# Refining a Minibinder against Leucyl/phenylalanyl-tRNA–protein Transferase

The target is bacterial leucyl/phenylalanyl-tRNA–protein transferase. The structures and outcomes below were all computed, not measured, so real binding could differ from what the model predicts.

Target sequence: MHFLTKDIKFPDVNEATKEGLLAIGGDLSLERLIHAYKHGIFPWFSQGDPILWWSPNPRFVLFPENLKISKSMKQLLRNNDFTVTVNQAFKEVITECSKVKRNGQEGTWITGGMIEAYSKLHELGYASSVEVWKDNELVGGLYGVDLNNGVFCGESMFSKESNASKVAFITFIQSTNYKLIDCQVYTNHLESLGAEEIHRDIFLEYLGS

Starting binder sequence: QMSEELQELKKQIIKMFRRNRKKFGIDESDLEELENADEEELIKIVEEFFKDYFRRFAKKADDDGYSIFFFNVSIQ

This is the structural model for those sequences.
Amino acid sequence: MHFLTKDIKFPDVNEATKEGLLAIGGDLSLERLIHAYKHGIFPWFSQGDPILWWSPNPRFVLFPENLKISKSMKQLLRNNDFTVTVNQAFKEVITECSKVKRNGQEGTWITGGMIEAYSKLHELGYASSVEVWKDNELVGGLYGVDLNNGVFCGESMFSKESNASKVAFITFIQSTNYKLIDCQVYTNHLESLGAEEIHRDIFLEYLGS
Amino acid sequence: QMSEELQELKKQIIKMFRRNRKKFGIDESDLEELENADEEELIKIVEEFFKDYFRRFAKKADDDGYSIFFFNVSIQ
């Protein structure tokens, strides 16, 4: 693991710790963020802390062809009051994600600086949002980074109603043609939807192709 | 021997660990060791603290409704 300077370059991802911590410091400039995501690196840190940069091994991913949808979820997708849109309310989606609190956790990793930086990525066409609406209210969504390389790098999602984030995720994958969905780290939730761990080197090959 | 830039980053790192002492499982002697560390020592100490951090949080990760990036999903 290394400390960053003003240079936008990162150390080789093989210098990350076993847990995936690669670097500390730097900034959230557009140039650095684009460089990071091109090399399989993402920022994750709490407000008031230095920026932490990660490249996990193994990497958790979903191959769209392996998406698993339960029978009950298929019923919900056919018969629901949700409307799904893309790129209609990016700032609202990331802001709602920043308000999410986890069990027993204080603070959020989506800071005001993160919201500003990723909103600028969105304006440049490098980040996308998915919105789930019910009765003209935003009830769920997700956002991620898309460098137009066939990989969607998922960042965060929120749900104000049961299944709204799953509706966003499944509908988005079914309506797009990505090679790979970057899910970053293992969760039981996305494993149940067909996500799997792969070696980081294999993940990086998808970013470069 | 540390640059001014690295000295400032070191202060931010120490502040982060002090704020999160219980989460990282560190005490005042650990913080004193950080304050006196050179660059190589600082790297080793930080790596060791984050080893325990991930192991603990991965073990206690919520089972329901995770977001993609450490999967923050609010149950409303």

## I43→K

The starting design was the first current lead. In it, the binder's I43, on helix 3, packed against the target's M1 and F3. The swap replaced this hydrophobic side chain with a charged one. The predicted classification was affinity-neutral, so the lead kept I43. K43 still packed on M1 and F3, probably because the long carbon chain of lysine can cover much the same surface as isoleucine.

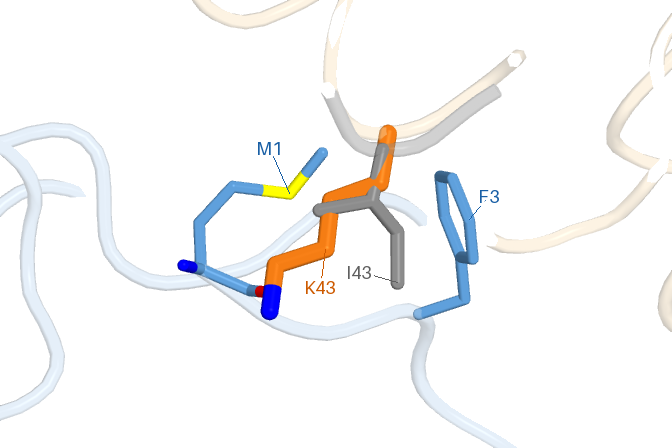
Close-up of I43→K near target residues M1 and F3, with the old side chain in gray, the new one in orange and the target's residues in blue. Throughout, dashed lines are the polar contacts of just the one model drawn; the text counts only contacts that most of the models share.

## D63→H

The binder's D63 sat in a loop and made no steady contact with the target. The swap exchanged an acid for an aromatic ring that can carry positive charge. Binding to the target held steady, per the model, and D63 stayed in the lead. H63 made no steady contact either, so the new chemistry probably had nothing on the target to act on.

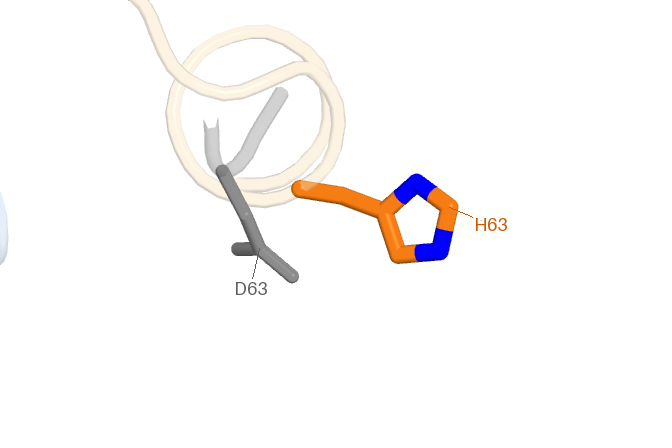
Close-up of D63→H, with the old binder laid onto the new pose; no target residue is close enough to be drawn.

## D62→N

One position earlier, at the end of helix 3, D62 also lacked a steady target contact. The swap removed its negative charge while keeping a side chain of similar size. With D62→N in place, the binder appeared, by prediction, to outbind the current lead, and N62 was carried forward. N62 made no steady contact of its own. The modelled pose shifted, but the contacts do not explain the gain.

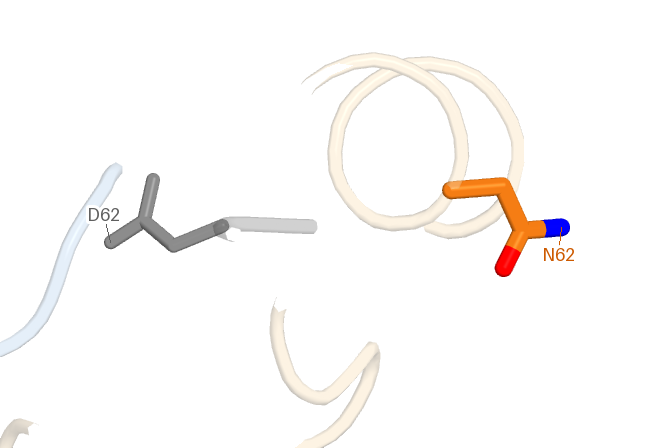
Close-up of D62→N, with the old binder laid onto the new pose; no target residue is close enough to be drawn.

## Q12→R

On helix 1, the binder's Q12 packed against the target's P50. The swap brought in a longer, positively charged side chain. The binder was now predicted to bind the target as before, and Q12 was retained. R12 kept the P50 contact and added a hydrogen bond to the backbone of D49. Elsewhere, the binder's E5 lost its contact with K6 and its N72 lost W109, which may have offset the addition.

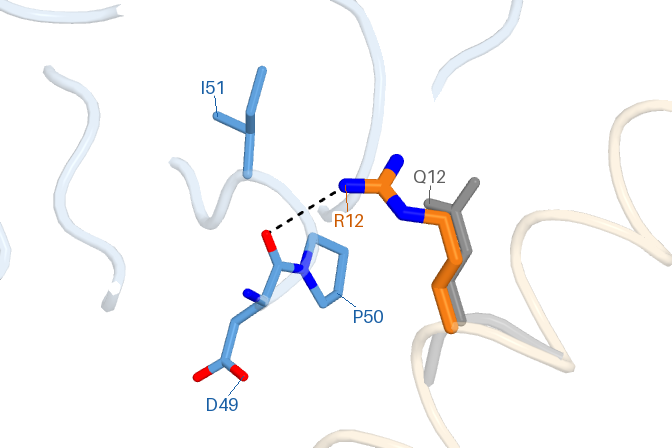
Close-up of Q12→R near target residues D49, P50 and I51.

## Q12→A/R19→A/E47→T/F70→H

This variant changed four contacting residues. Q12 packed on P50, R19 formed a salt bridge with the target's D49, E47 hydrogen-bonded to the backbone of M1 while packing on M1 and T17, and F70 packed on W44, R102 and Q105. The variant was dropped, with far worse predicted binding. The model could not settle on a trustworthy pose, so the new contacts cannot be read. Losing the R19 charge pairing may have contributed, but the four effects cannot be separated.

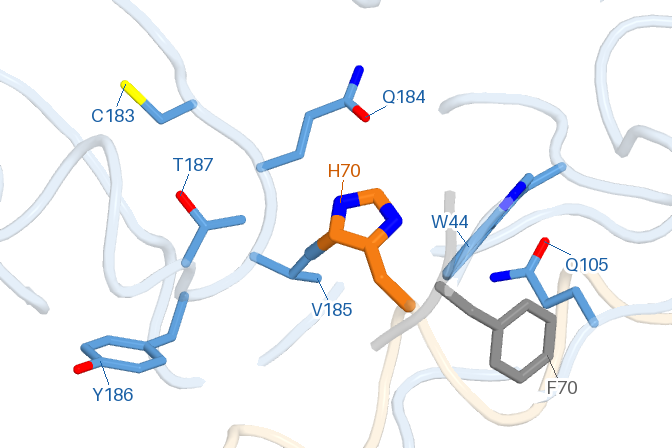
Close-up of F70→H near target residues including W44, Q105, Q184 and Y186.

## I13→L/K23→L/E39→N/E47→L

In the current lead, I13 packed on the target's F3 and I24, E39 packed on F3, and E47 held the backbone of M1 while packing on M1 and T17. K23 had no steady contact. In simulations of the complex with the target, this variant was predicted to bind far less favorably than the current lead, and none of its swaps was kept. L13 exchanged I24 for P50, N39 lost F3, and L47 kept only its packing on M1. A likely factor is that leucine's side chain cannot form the hydrogen bond that E47 made, though the swaps were not tested apart.

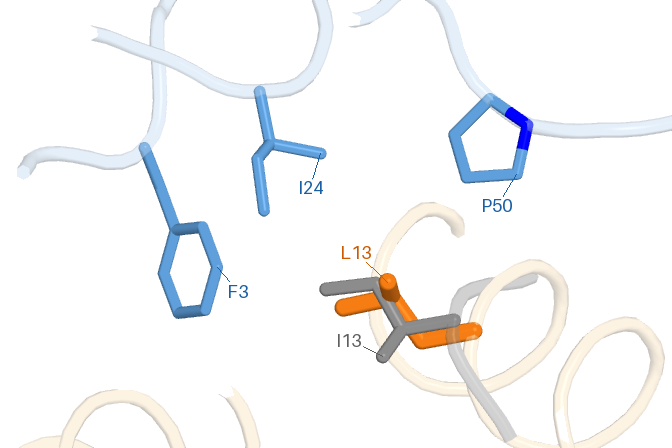
Close-up of I13→L near target residues F3, I24 and P50.

## F54→I

The binder's F54, on helix 3, packed on the target's E19 and W54. The swap replaced an aromatic ring with a smaller, branched hydrophobic side chain. The model classed it as affinity-reducing, and F54 stayed. I54 kept W54 and picked up V185 but lost E19, while the binder's D52 came close to E19, which has the same charge. The loss of aromatic surface beside W54 probably mattered.

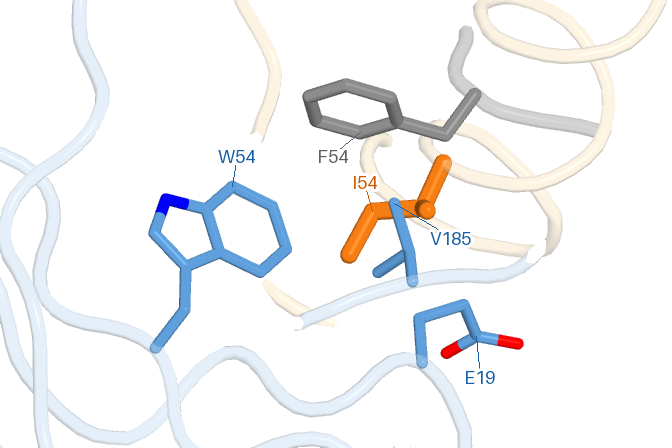
Close-up of F54→I near target residues E19, W54 and V185, with the old binder laid onto the new pose.

## F71→L

In the loop near the end of the binder, F71 packed among three aromatic target residues: F42, W44 and W54. The swap kept a hydrophobic side chain but removed the ring. Binding to the target dropped, per the model, and the lead retained F71. L71 lost all three aromatic partners and only grazed R102. The smaller, non-aromatic side chain was probably a poorer match for this cluster.

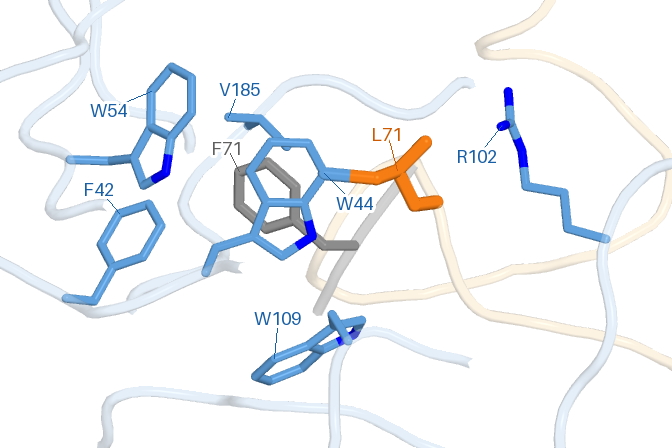
Close-up of F71→L near target residues including F42, W44, W54 and R102.

## E5→L/L42→Q/F69→L/F71→A

Here the binder's E5 packed on the target's K6, L42 on F3, F69 on V185, and F71 on F42, W44 and W54. With all four swaps in place, the binder appeared, by prediction, to underperform the current lead by a wide margin, and it was set aside. No reliable pose emerged, so there are no new contacts to interpret. Shrinking F71 to alanine removed most of its hydrophobic surface, a plausible part of the loss, but the share of each swap is unknown.

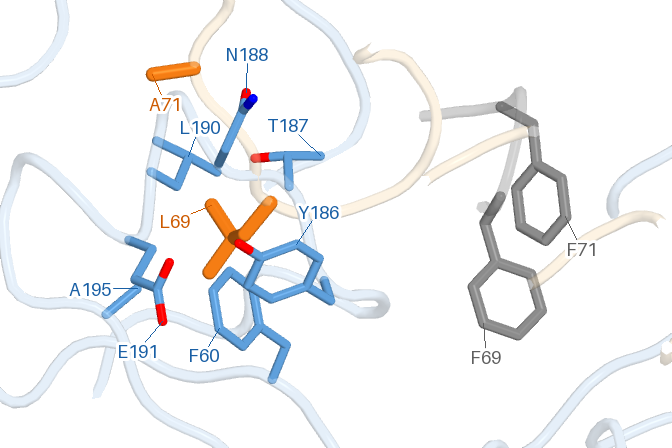
Close-up of F71→A and F69→L near target residues including F60, Y186, N188 and L190, with the variant laid onto the earlier design's pose.

## R19→K/I43→M/N72→K/V73→A

R19 formed its salt bridge with the target's D49, and I43 packed on M1 and F3. N72 packed on W109, E155 and Q184 and hydrogen-bonded to Q184, while V73 made only light contacts. The binder was now predicted to bind the target far less readily, and the lead was unchanged. M43 kept both of its partners, but K19, K72 and A73 made no steady contact. The missing salt bridge to D49 is one likely contributor, though the pose also shifted and the swaps came together.

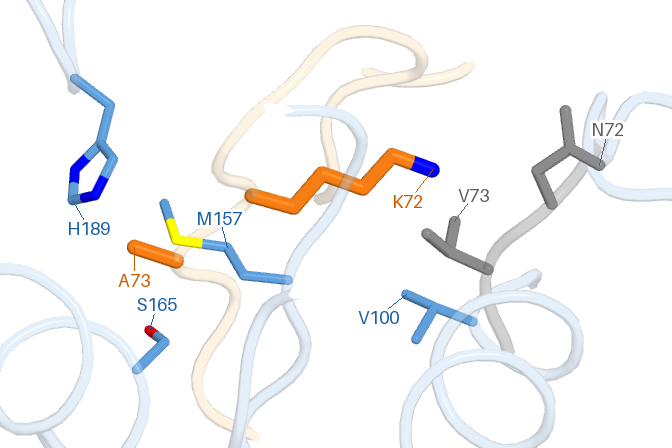
Close-up of N72→K and V73→A near target residues V100, M157, S165 and H189, with the old binder laid onto the new pose.

## Q12→R/F50→G/F70→N/I75→P

In the current lead, Q12 packed on the target's P50, F50 on L21, L52 and W54, and F70 on W44, R102 and Q105. I75 had no steady contact. The variant was a keeper, predicted to bind the target better, and all four swaps were carried forward. R12 still packed on P50, and G50 barely met L21 and W54. N70 packed on Q184, while its backbone hydrogen-bonded to W44 and Q184. P75 made no steady contact. As the pose shifted, E5 gained a hydrogen bond to the backbone of K6, and K51 packed on the oppositely charged E19. These new polar contacts may have outweighed the lost aromatic packing, but no single swap can be credited.

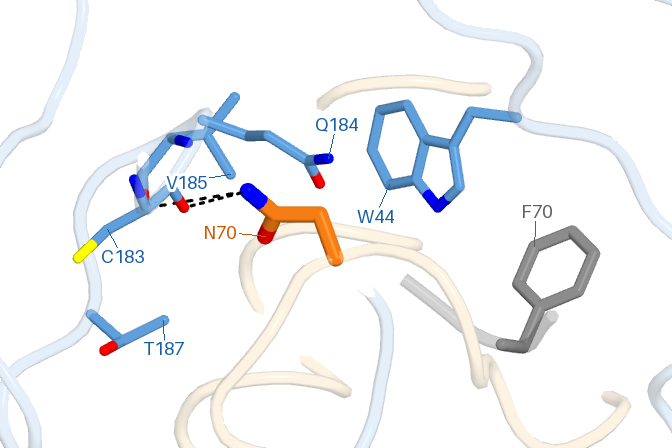
Close-up of F70→N near target residues including W44, C183, Q184 and V185, with the old binder laid onto the new pose.

## I13→V/E39→T/F54→H/F57→Y

In the new lead, I13 packed on the target's I24, E39 on F3, and F57 on W44. F54 packed on E19, W44, W54 and V185. In simulations of the complex with the target, this variant was predicted to bind far less favorably than the current lead, which therefore stood. V13 touched I24 and P50 only lightly, T39 lost F3, and H54 kept only E19. Y57 held W44 and added V185. The more polar histidine was probably a poor substitute for F54's ring beside the two tryptophans, although the other swaps may also have cost something.

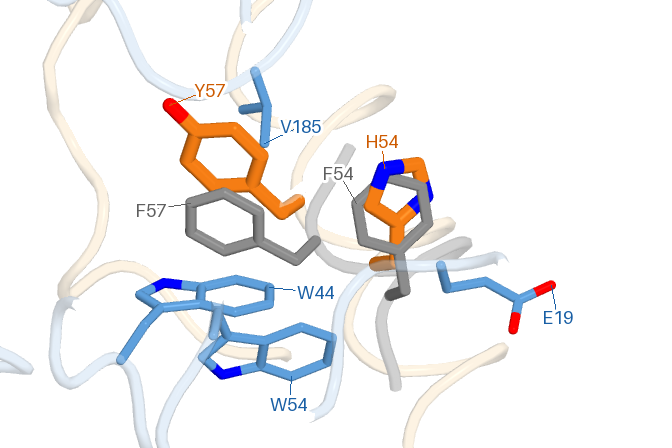
Close-up of F54→H and F57→Y near target residues E19, W44, W54 and V185.

## V73→A

The binder's V73, in the loop near its end, only brushed the target's W44 and W109. The swap trimmed it to a smaller hydrophobic side chain. The predicted classification was affinity-neutral, and V73 remained. A73 made no steady contact, while the binder's R19 gained a hydrogen bond to the backbone of G48. The valine side chain probably contributed too little for its loss to show.

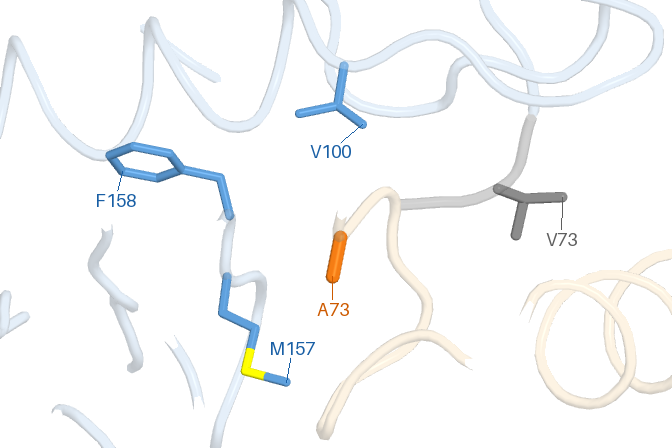
Close-up of V73→A near target residues V100, M157 and F158, with the old binder laid onto the new pose.

## F69→M

The binder's F69 packed broadly on the target, against G154, E155, S156, M157, F169, C183 and L190. The swap replaced its ring with a flexible hydrophobic chain. Binding to the target held steady, per the model, so F69 stayed. M69 packed only on E155, and R19 exchanged a hydrogen bond to the backbone of Q47 for one to the backbone of G48. So large a loss of packing might be expected to cost affinity, and the contacts do not explain why none was predicted.

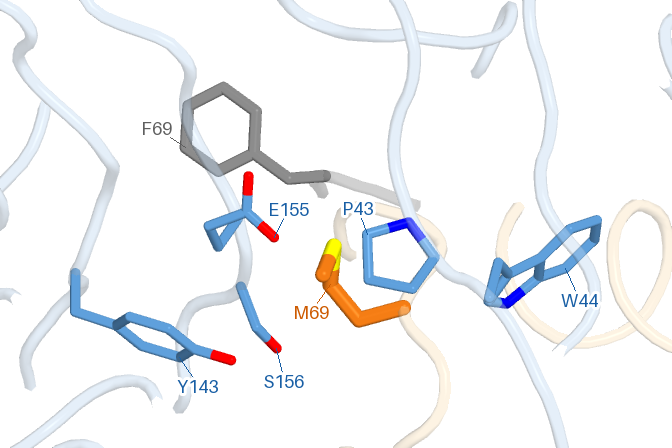
Close-up of F69→M near target residues including W44, Y143, E155 and S156, with the old binder laid onto the new pose.

## G65→P

G65 lay in the loop after helix 3 and only grazed the target's H189. The swap put a rigid residue in place of the most flexible one. With G65→P in place, the binder appeared, by prediction, to match the current lead, and G65 was kept. P65 grazed H189 just as lightly, and R19 again moved from the backbone of Q47 to that of G48. The loop probably tolerated proline here without changing its role.

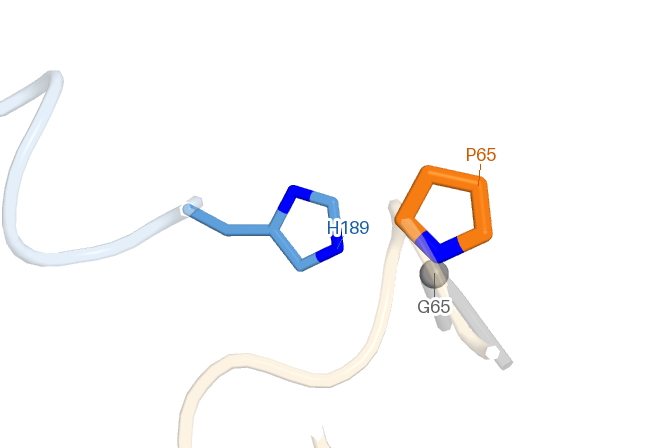
Close-up of G65→P near target residue H189.

## E39→A/L42→I/Y66→H/N72→E

E39 and L42 both packed on the target's F3. Y66 lightly touched R102, and N72 lightly touched W109, E155, S156 and M157. The binder was now predicted to bind the target far less readily, and none of the swaps was kept. A39 barely met F3, I42 still packed there, H66 brushed T187, and E72 brushed V100 and S159. E5 also lost its contacts with T5 and the backbone of K6. A negative charge at position 72, near the target's acidic E155, may have been unfavorable, but the swaps were not separated.

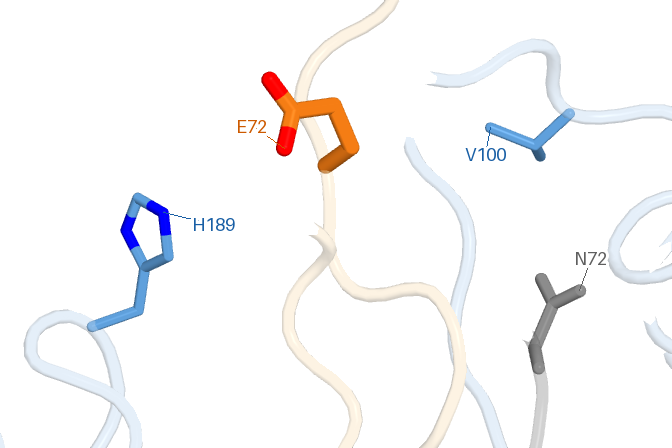
Close-up of N72→E near target residues V100 and H189, with the old binder laid onto the new pose.

## L9→K/F57→W/Y66→K/P75→A

The binder's L9 packed on the target's F3, I24 and G25, and F57 packed on W44. Y66 barely met R102, and P75 had no steady contact. The variant was dropped, with worse predicted binding. K9 kept only F3, W57 kept W44, K66 brushed S165, and A75 gained W44. E5 lost T5 and the backbone of K6, and L6 lost F3. Placing a charge at L9's hydrophobic site is a likely cost, though the other swaps may have contributed.

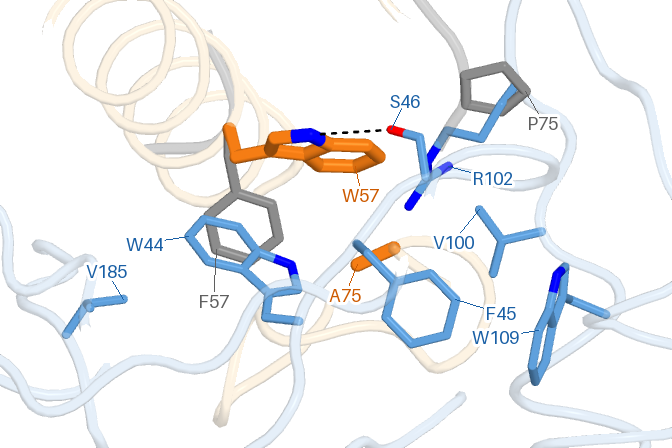
Close-up of F57→W and P75→A near target residues including W44, F45, V100 and W109.

## N20→H/Y53→F/S67→D/N72→K

N20 barely touched the target's D49. Y53 hydrogen-bonded to S46, including its backbone, and to D49, and packed on L52. S67 brushed M157, and N72 lightly touched W109, E155, S156 and M157. In simulations of the complex with the target, this variant was predicted to bind more favorably than the current lead, and it took over that role. H20 hydrogen-bonded to D49, F53 packed on W44, F45, L52 and W54, and D67 brushed H189. K72 formed a salt bridge with E155, hydrogen-bonded to that residue's backbone and to Q184, and packed on F42 and W44. The opposite charges of K72 and E155 offer a likely reason, but the four swaps came together and the pose shifted.

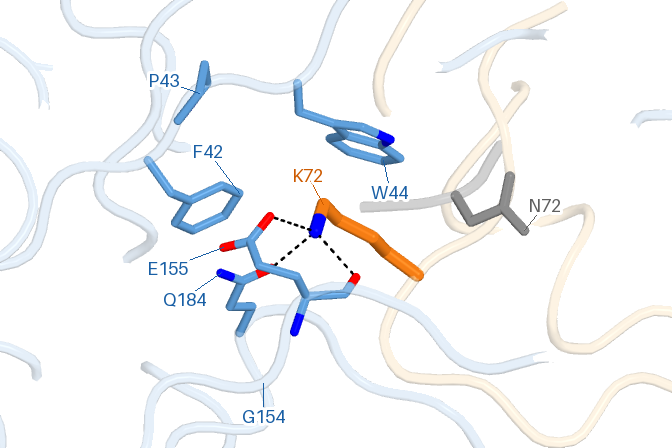
Close-up of N72→K near target residues including F42, W44, E155 and Q184, with the old binder laid onto the new pose.

## The final design

This last lead was the overall best, with predicted binding far better than that of the starting design. It carried D62→N, then Q12→R/F50→G/F70→N/I75→P, then N20→H/Y53→F/S67→D/N72→K.

Final binder sequence: QMSEELQELKKRIIKMFRRHRKKFGIDESDLEELENADEEELIKIVEEFGKDFFRRFAKKANDDGYDIFNFKVSPQ

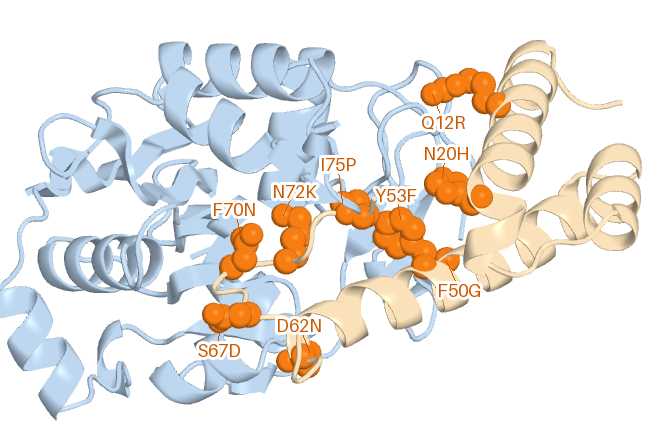
The whole final complex, with the target in pale blue, the binder in pale orange and the side chains that differ from the start as orange spheres.

## What this target wants from a binder

The predictions favor aromatic side chains facing the target's F42, W44 and W54. The clearest evidence is at F54 and F71, where single swaps to isoleucine and leucine weakened predicted binding. F53 and F57 also pack here in the final design. Not every ring is needed, since F50→G and F70→N were part of an improved group.

Around the target's M1, F3 and I24, the predictions favor a mostly hydrophobic surface from L6, L9, I13, L42, I43 and V46. Position 43 is forgiving, as lysine alone was neutral there. E47, which holds the backbone of M1, and E39, which packs on F3, are best left alone: every group that changed either one fared far worse in the predictions, though none isolates them.

Near the acidic D49, the target suits positive or hydrogen-bonding side chains such as R19 and H20. Both groups that altered R19 lost heavily, even when lysine preserved the charge. Near E155, lysine at position 72 looks favorable in the final setting, yet it made no steady contact in an earlier, losing group. Its value therefore seems to depend on its surroundings. Glutamate there appeared only in a losing group and is a doubtful choice.

Positions 63, 65, 69 and 73 each tolerated a single swap, so they offer room for change, though F69→L was in a group that failed. D62→N helped on its own, by prediction, without an evident contact to explain it; in the final complex, N62 does reach Y186 and N188. The main things to avoid are shrinking F54 or F71, placing charge at L9, and giving up the polar anchors at R19 and E47. The advice on L9, R19 and E47 is more tentative, because it rests on grouped swaps.